# Reshaping a nanobody interface against an Aquimarina flavodoxin family protein

The target, a flavodoxin family protein from Aquimarina: MKTVIILGSSNSSGHTKLLTDSIIRKANHPIDVINLNDYQINYFDYEHKNKNDDFLKIINKIVHDYDTFLFATPVYWYAMSGIMKVFFDRLTDIITIKKDLGKKLRGKNMAVATSSTGDHLNELFWLPFSKTAYYLGMDFLGGVHTLQNKKDDEDIEKILKLLNIPNLIESELLK

The starting nanobody: QVQLQESGGGLVQAGGSLRLSCAASGNNFYPGLMGWYRQAPGKEREFVAAIRVNGRTEYADSVKGRFTISRDNAKNTVYLQMNSLKPEDTAVYYCASIRLGYWGQGTQVTVSS

The two are predicted to dock like this:
Amino acid sequence: MKTVIILGSSNSSGHTKLLTDSIIRKANHPIDVINLNDYQINYFDYEHKNKNDDFLKIINKIVHDYDTFLFATPVYWYAMSGIMKVFFDRLTDIITIKKDLGKKLRGKNMAVATSSTGDHLNELFWLPFSKTAYYLGMDFLGGVHTLQNKKDDEDIEKILKLLNIPNLIESELLK
Amino acid sequence: QVQLQESGGGLVQAGGSLRLSCAASGNNFYPGLMGWYRQAPGKEREFVAAIRVNGRTEYADSVKGRFTISRDNAKNTVYLQMNSLKPEDTAVYYCASIRLGYWGQGTQVTVSS
Repeated sequence: MKTVIILGSSNSSGHTKLLTDSIIRKANHPIDVINLNDYQINYFDYEHKNKNDDFLKIINKIVHDYDTFLFATPVYWYAMSGIMKVFFDRLTDIITIKKDLGKKLRGKNMAVATSSTGDHLNELFWLPFSKTAYYLGMDFLGGVHTLQNKKDDEDIEKILKLLNIPNLIESELLK
Repeated sequence: QVQLQESGGGLVQAGGSLRLSCAASGNNFYPGLMGWYRQAPGKEREFVAAIRVNGRTEYADSVKGRFTISRDNAKNTVYLQMNSLKPEDTAVYYCASIRLGYWGQGTQVTVSS
């Protein structure tokens, strides 16, 4: 199965992109990246005046080409980045004016990797991801928060484990 | 730091029921796929049941129809309802965040004949 990282960082932090690069480097299979900063994604609009921007192009690509979406975002003000939040707000389009694309997310997987310099998050950070996955008929594989001032090799290994299909019976889980 | 805390174990007569709970707490992860494993004395730890965030479940054949796994995502808590208990269900039951490899410390379940 194929995985895409959806990167929502202004590159001003740099650390979320570095985390993404490290995940790709350590993966034992190809992982593609869609950097949201490379696209024109405008705010949600009830009149859908922005329907021809890049949002639906990204959605069309990811629903046809990938099974697993790893959202990579820094923590800004206890939440996902602004550009990631704009992407999430625009998901309203695929449950209203492009319902066929929204239905293609059913059965797909979502995971989250996030980074920050400071304190631990609480359960409220994860809630927009887990609830959105549930609403869209996706499985939320889980999420990992990394700290930018610490070695993150173990966290990267946990992120990679989120992306693998587990064998519930096999010895690796039983160790 | 991650904590998985089991509760609800104890002594029960054969044919009886118990409900195990596992509360997940921690600031640096979301556990995703959760499950229960058990280990009887002198035996290897074995899979019992698992549940995804979306509610889909999987069971070991030995417990199908008798055990039910459920979760309350608002409380980050996973439950194992164990009915029609048999002496061979006697074990330490461990809660796990399966993909991330986190384990609770276990709770003893003892089923007397």

The nanobody's CDR1 loop lies along the target strand G143–H145, CDR2 meets target D139 and F140, and CDR3 rests on the helix bearing K158 and L162. Residues numbered 120 and above belong to the target, and all lower numbers cited belong to the binder. The structures and binding outcomes here are computed predictions, not measurements. Each candidate is built from and compared with the incumbent, the best design so far.

## CDR3 and the facing helix

R99K+L100M alters CDR3, where R99 lies against target L141, L162 and P166 and hydrogen-bonds to the L162 and N164 backbone, while L100 contacts K158 and L162. Predicted binding is sharply reduced. No reliable pose emerges, so the contacts cannot explain the loss.

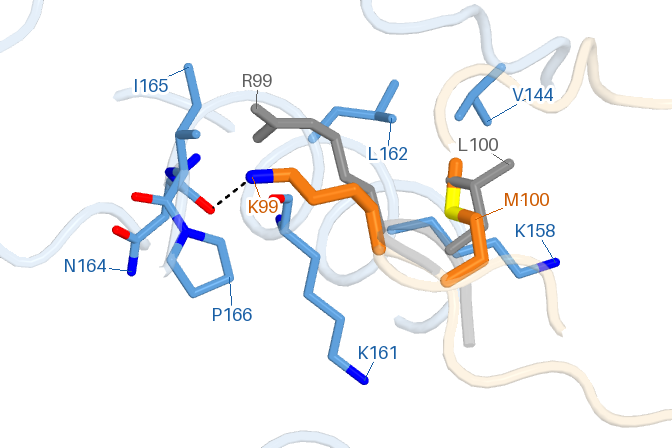
R99K+L100M near target K158, L162 and N164, with old side chains gray, new ones orange and target residues blue. Dashes in these pictures mark polar contacts in a single prediction; some don't hold up in repeat predictions, and the text doesn't count them.

## CDR1, CDR2 and the edges of the site

N27Y+R52E replaces a CDR1 asparagine touching target L121 and a CDR2 arginine salt-bridged to D139. Predicted binding falls steeply, and the binder's placement becomes uncertain. Repulsion between E52 and D139 is plausible, though the tyrosine may also contribute.

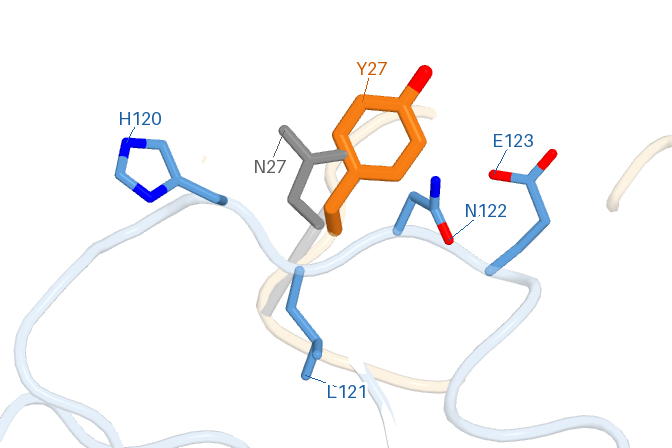
N27Y beside target L121, N122 and E123.

N27M+V53F changes the same neighbor of L121, along with the CDR2 valine resting on target F140. This candidate has much reduced predicted binding. F53 reaches S130 and F140, but M27 finds no lasting partner and binder Y30 loses G142, suggesting that CDR1 is displaced.

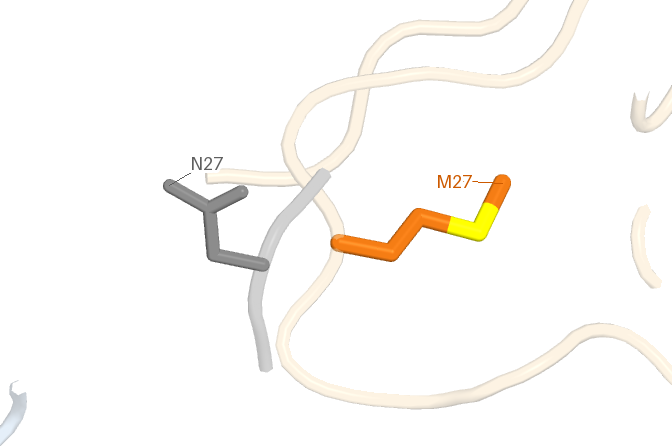
N27M, with the old binder laid onto the new pose and no target residue close enough to draw.

In L33D+N54P, the CDR1 leucine being replaced grazes target L141, P166 and L168, and the CDR2 asparagine brushes Y134, M138 and D139. Predicted binding drops heavily, with no dependable pose. A charge near nonpolar residues could be costly, as could proline's restriction of the backbone.

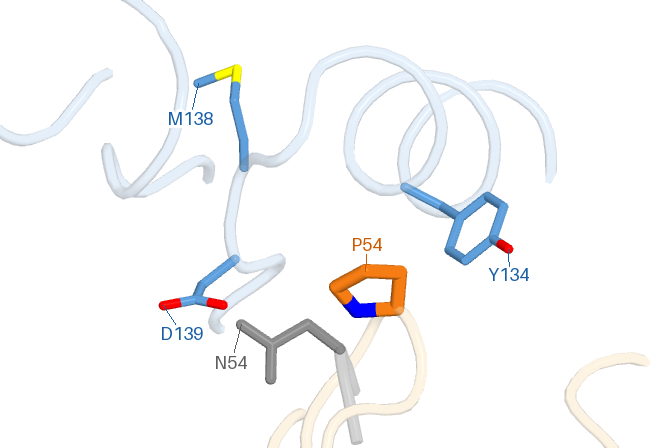
N54P near target Y134, M138 and D139.

F29D+L100T removes a CDR1 ring that skims target W126, G143 and V144, plus the CDR3 leucine on K158 and L162. The result is a large reduction in predicted binding. The complex is too uncertain to interpret, although threonine may cover the helix less well than leucine.

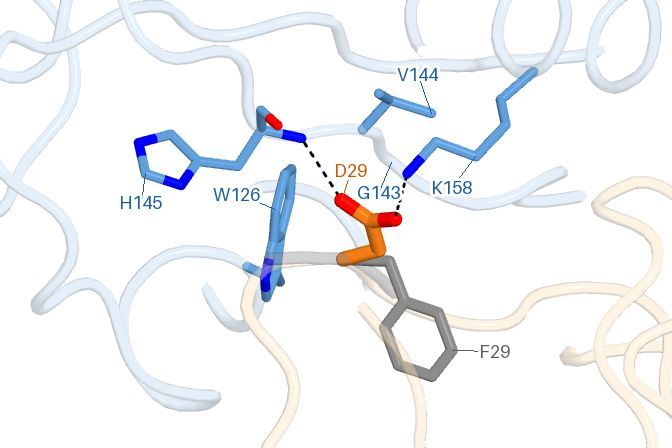
F29D near target V144, H145 and K158.

Y30F+R52K alters the arginine paired with target D139 and a CDR1 tyrosine that sits on W126, F140 and G142, its backbone bonded to G143. Predicted binding is greatly reduced. No trustworthy pose shows whether the missing hydroxyl or the shorter cation matters more.

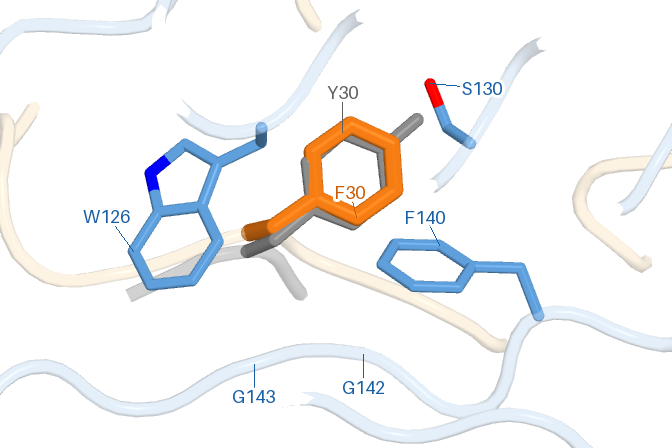
Y30F among target W126, F140 and G142.

F29L+P31R stays within CDR1, where F29 lightly meets the target strand and P31 just reaches L141. Predicted binding declines severely, and the binder cannot be placed with confidence. Even such peripheral residues may help hold a loop in shape.

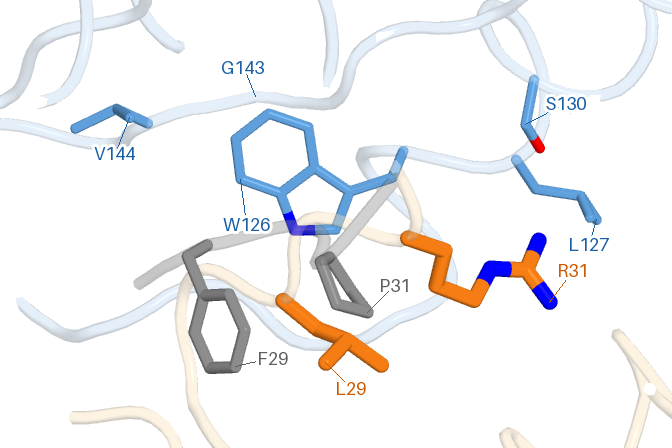
F29L+P31R laid onto the earlier design's pose, near target W126, S130 and V144.

## The F140 surface and the adjoining strand

V53F alone enlarges the side chain on target F140. Predicted binding is strongly reduced. F53 adds S130 and binder L33 gains L168, but Y30 loses G142, and framework Y37 and F47 let go of L168. The ring seems to shift the whole binder, which could also account for the N27M+V53F result.

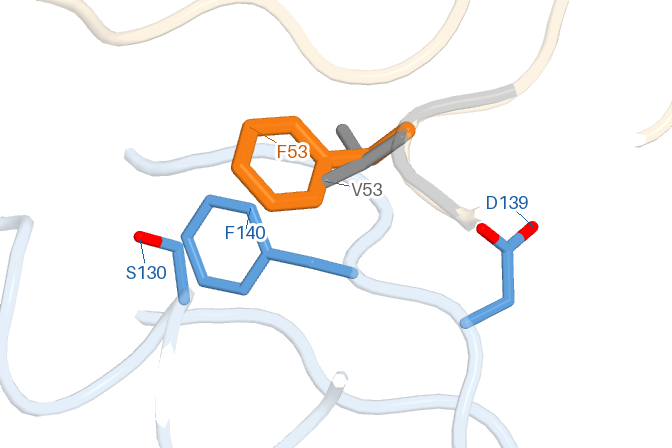
V53F beside target S130, D139 and F140.

F29D+V53F replaces both the ring skimming the target strand and the valine on F140. Predicted binding is improved, and this candidate becomes the incumbent. D29 hydrogen-bonds to the H145 backbone and forms a salt bridge with K158, while F53 nestles against S130, Y134 and F140. Binder N54 gains a hydrogen bond to D139, although N28 loses its bond to H145 and N27 leaves L121.

Comparison with V53F alone shows that F29D makes the difference when F53 is present. It may anchor CDR1 in a position that accommodates the larger ring.

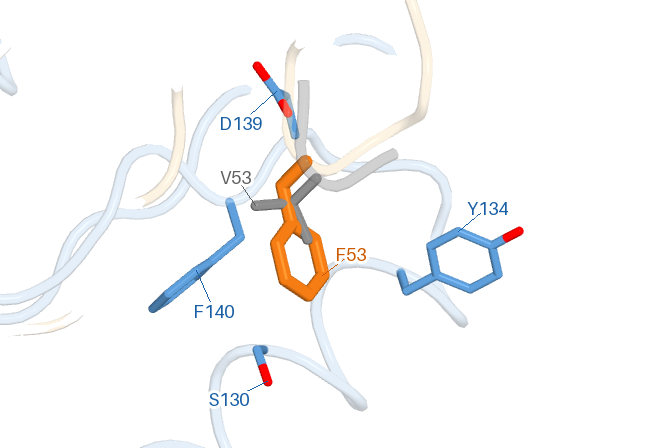
V53F with target S130, Y134 and F140.

N27M now replaces an asparagine whose backbone hydrogen-bonds to target W126. The swap improves predicted binding and is carried forward. M27 keeps that bond and adds contact with E123, probably through its longer reach, while binder F47 loses E170.

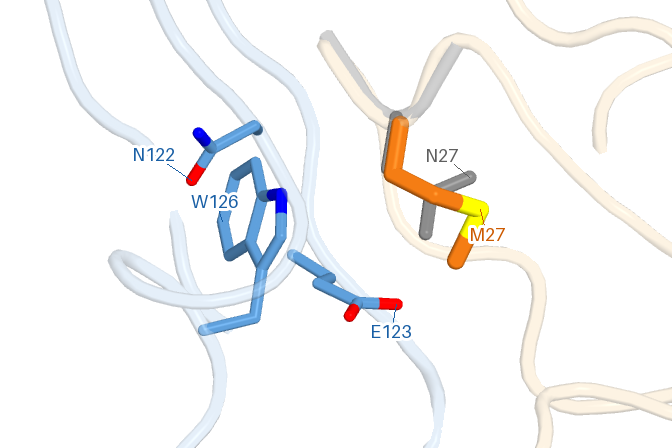
N27M near target N122, E123 and W126.

Y30E+R52Y changes the tyrosine on target W126, F140 and G142 and the arginine bridging to D139. Predicted binding falls far below the incumbent's. E30 retains the tyrosine's partners, but Y52 has no stable contact and binder N54 loses D139. Both the broken charge pair and an acid placed among aromatic rings could be responsible.

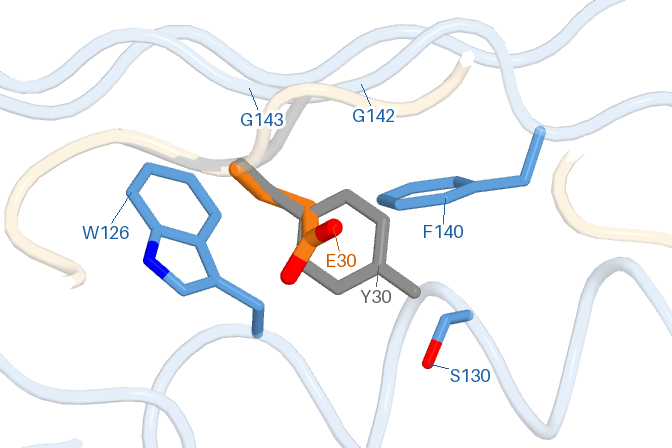
Y30E among target W126, F140 and G142.

F53K puts lysine in place of the ring against target S130, Y134 and F140. A large loss of predicted binding follows. K53 retains only F140, suggesting that this aromatic patch suits a broad nonpolar face better than a flexible, charged chain.

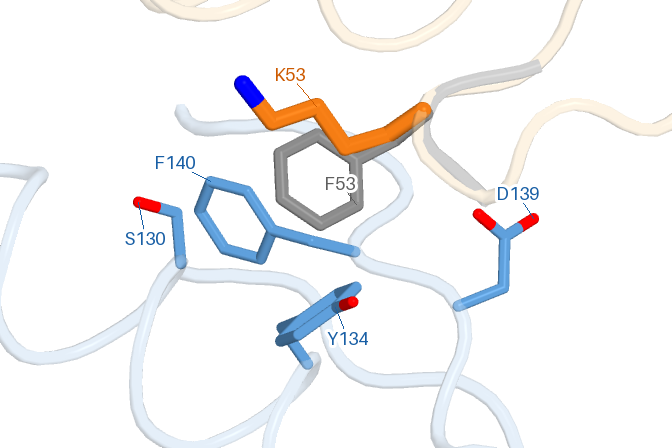
F53K beside target S130, Y134 and F140.

D29A+N54S shortens the aspartate engaging target V144, H145 and K158 and the asparagine lying on D139. Predicted binding is much reduced. A29 only grazes the strand, though binder N28 regains H145, and S54 keeps just its backbone bond to D139. Alanine's inability to hydrogen-bond through its side chain is a likely factor, but the swaps are not separated.

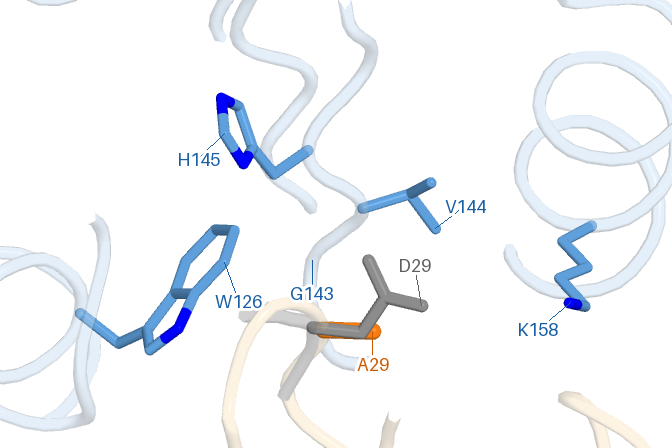
D29A near target V144, H145 and K158.

D29M+I98V exchanges that same aspartate and a CDR3 isoleucine in marginal contact with target L173. This pair sharply reduces predicted binding and leaves the pose unresolved. Methionine may be unable to replace aspartate's polar contacts, though I98V could also matter.

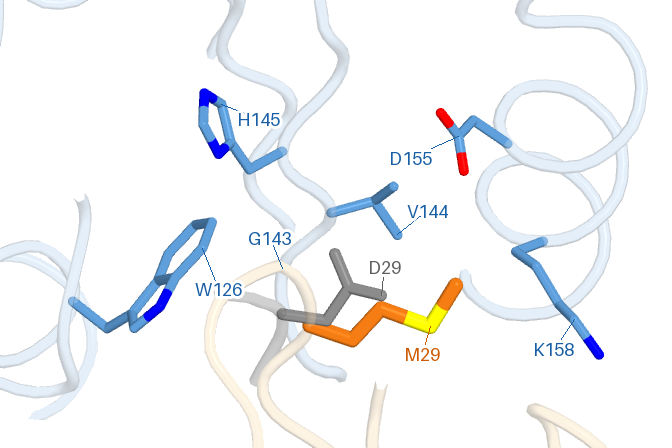
D29M near target H145, D155 and K158.

## The helices flanking the strand

M27F+R99I replaces the methionine on target E123 and the CDR3 arginine, which now touches K161, L162 and I169 and bonds to the L162 backbone. Predicted binding improves, and both swaps enter the incumbent. F27 spans N122 and E123 while keeping the W126 bond, and I99 sits against K161, L162 and I165. Binder L33 also gains I165, Y37 bonds to the L173 backbone and F47 regains E170, while Y102 loses its bond to K158. Better nonpolar packing is a plausible cause, but neither swap can be credited alone.

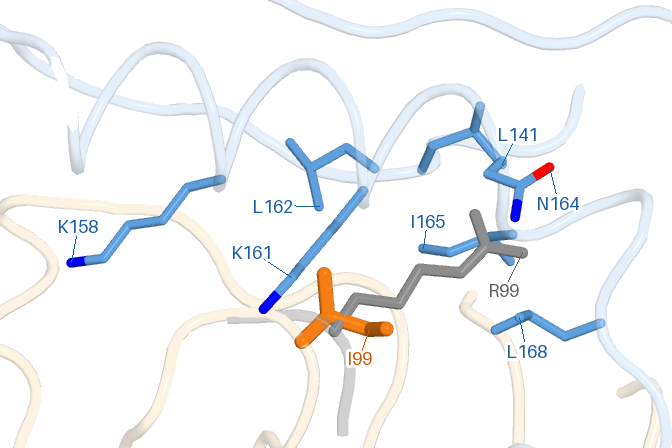
R99I among target K161, L162 and I165.

D29N+Y59K neutralizes the aspartate engaging target V144, H145 and K158 and replaces a CDR2 tyrosine at the fringe of E170. Predicted binding is essentially unchanged, so the incumbent stays. N29 keeps the H145 bond without the salt bridge, and K59 remains peripheral. The hydrogen bond may therefore matter more than the charge, unless K59 compensates.

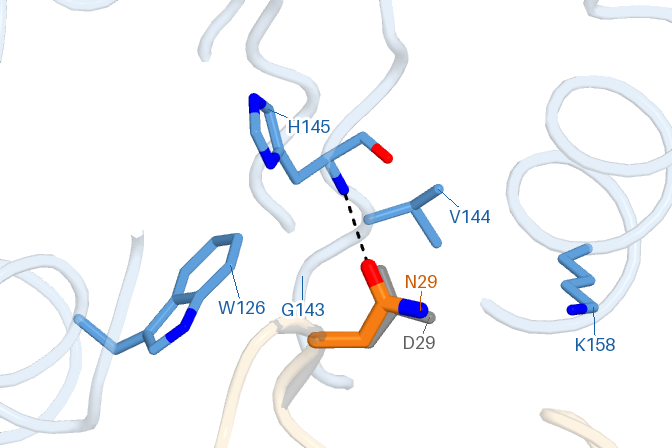
D29N beside target V144, H145 and K158.

I99V trims the side chain touching target K161, L162 and I165. Predicted binding holds about level, and the incumbent keeps I99. Valine reaches the same residues, so either branched side chain appears sufficient.

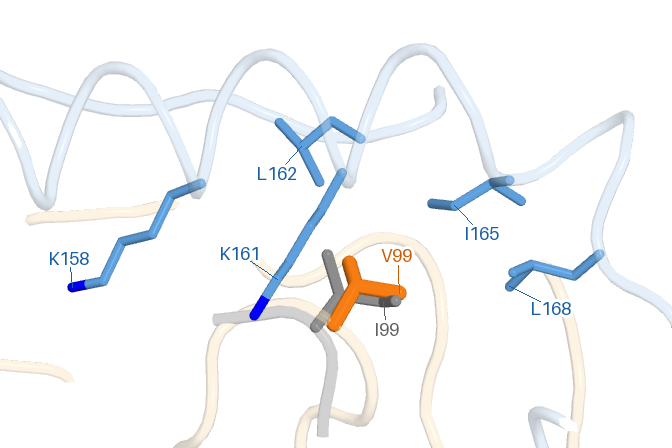
I99V near target K161, L162 and I165.

## The whole interface

The best design carries N27F+F29D+V53F+R99I. Its modelled interface is confident, and its predicted binding is greatly improved over the start.

Its sequence: QVQLQESGGGLVQAGGSLRLSCAASGFNDYPGLMGWYRQAPGKEREFVAAIRFNGRTEYADSVKGRFTISRDNAKNTVYLQMNSLKPEDTAVYYCASIILGYWGQGTQVTVSS

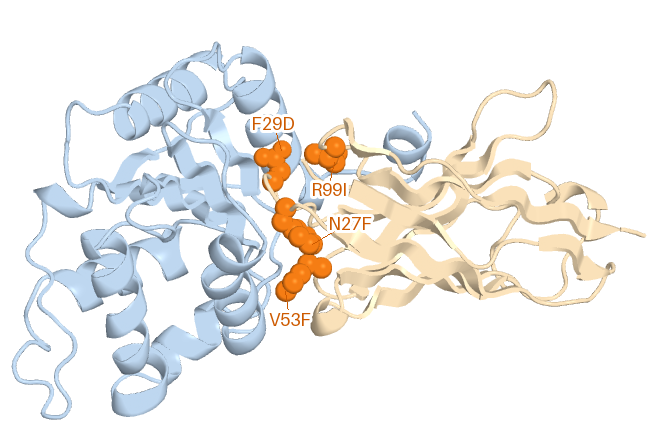
The final complex, with the target pale blue, the binder pale orange and side chains that differ from the start as orange spheres.

Against this target, the predictions favor a small hydrogen-bonding side chain at binder position 29, aspartate or asparagine, facing the H145 backbone. They favor phenylalanine at 53 against Y134 and F140, but only with that polar partner at 29. In this setting they also favor a large nonpolar residue at 27 beside E123, and isoleucine or valine at 99 against L162 and I165.

They support keeping binder Y30 on W126 and F140, R52 and N54 beside D139, and L100 on the helix, although these are changed only in paired swaps. They argue against lysine at 53, against F53 alongside F29 and, less certainly, against alanine or methionine at 29.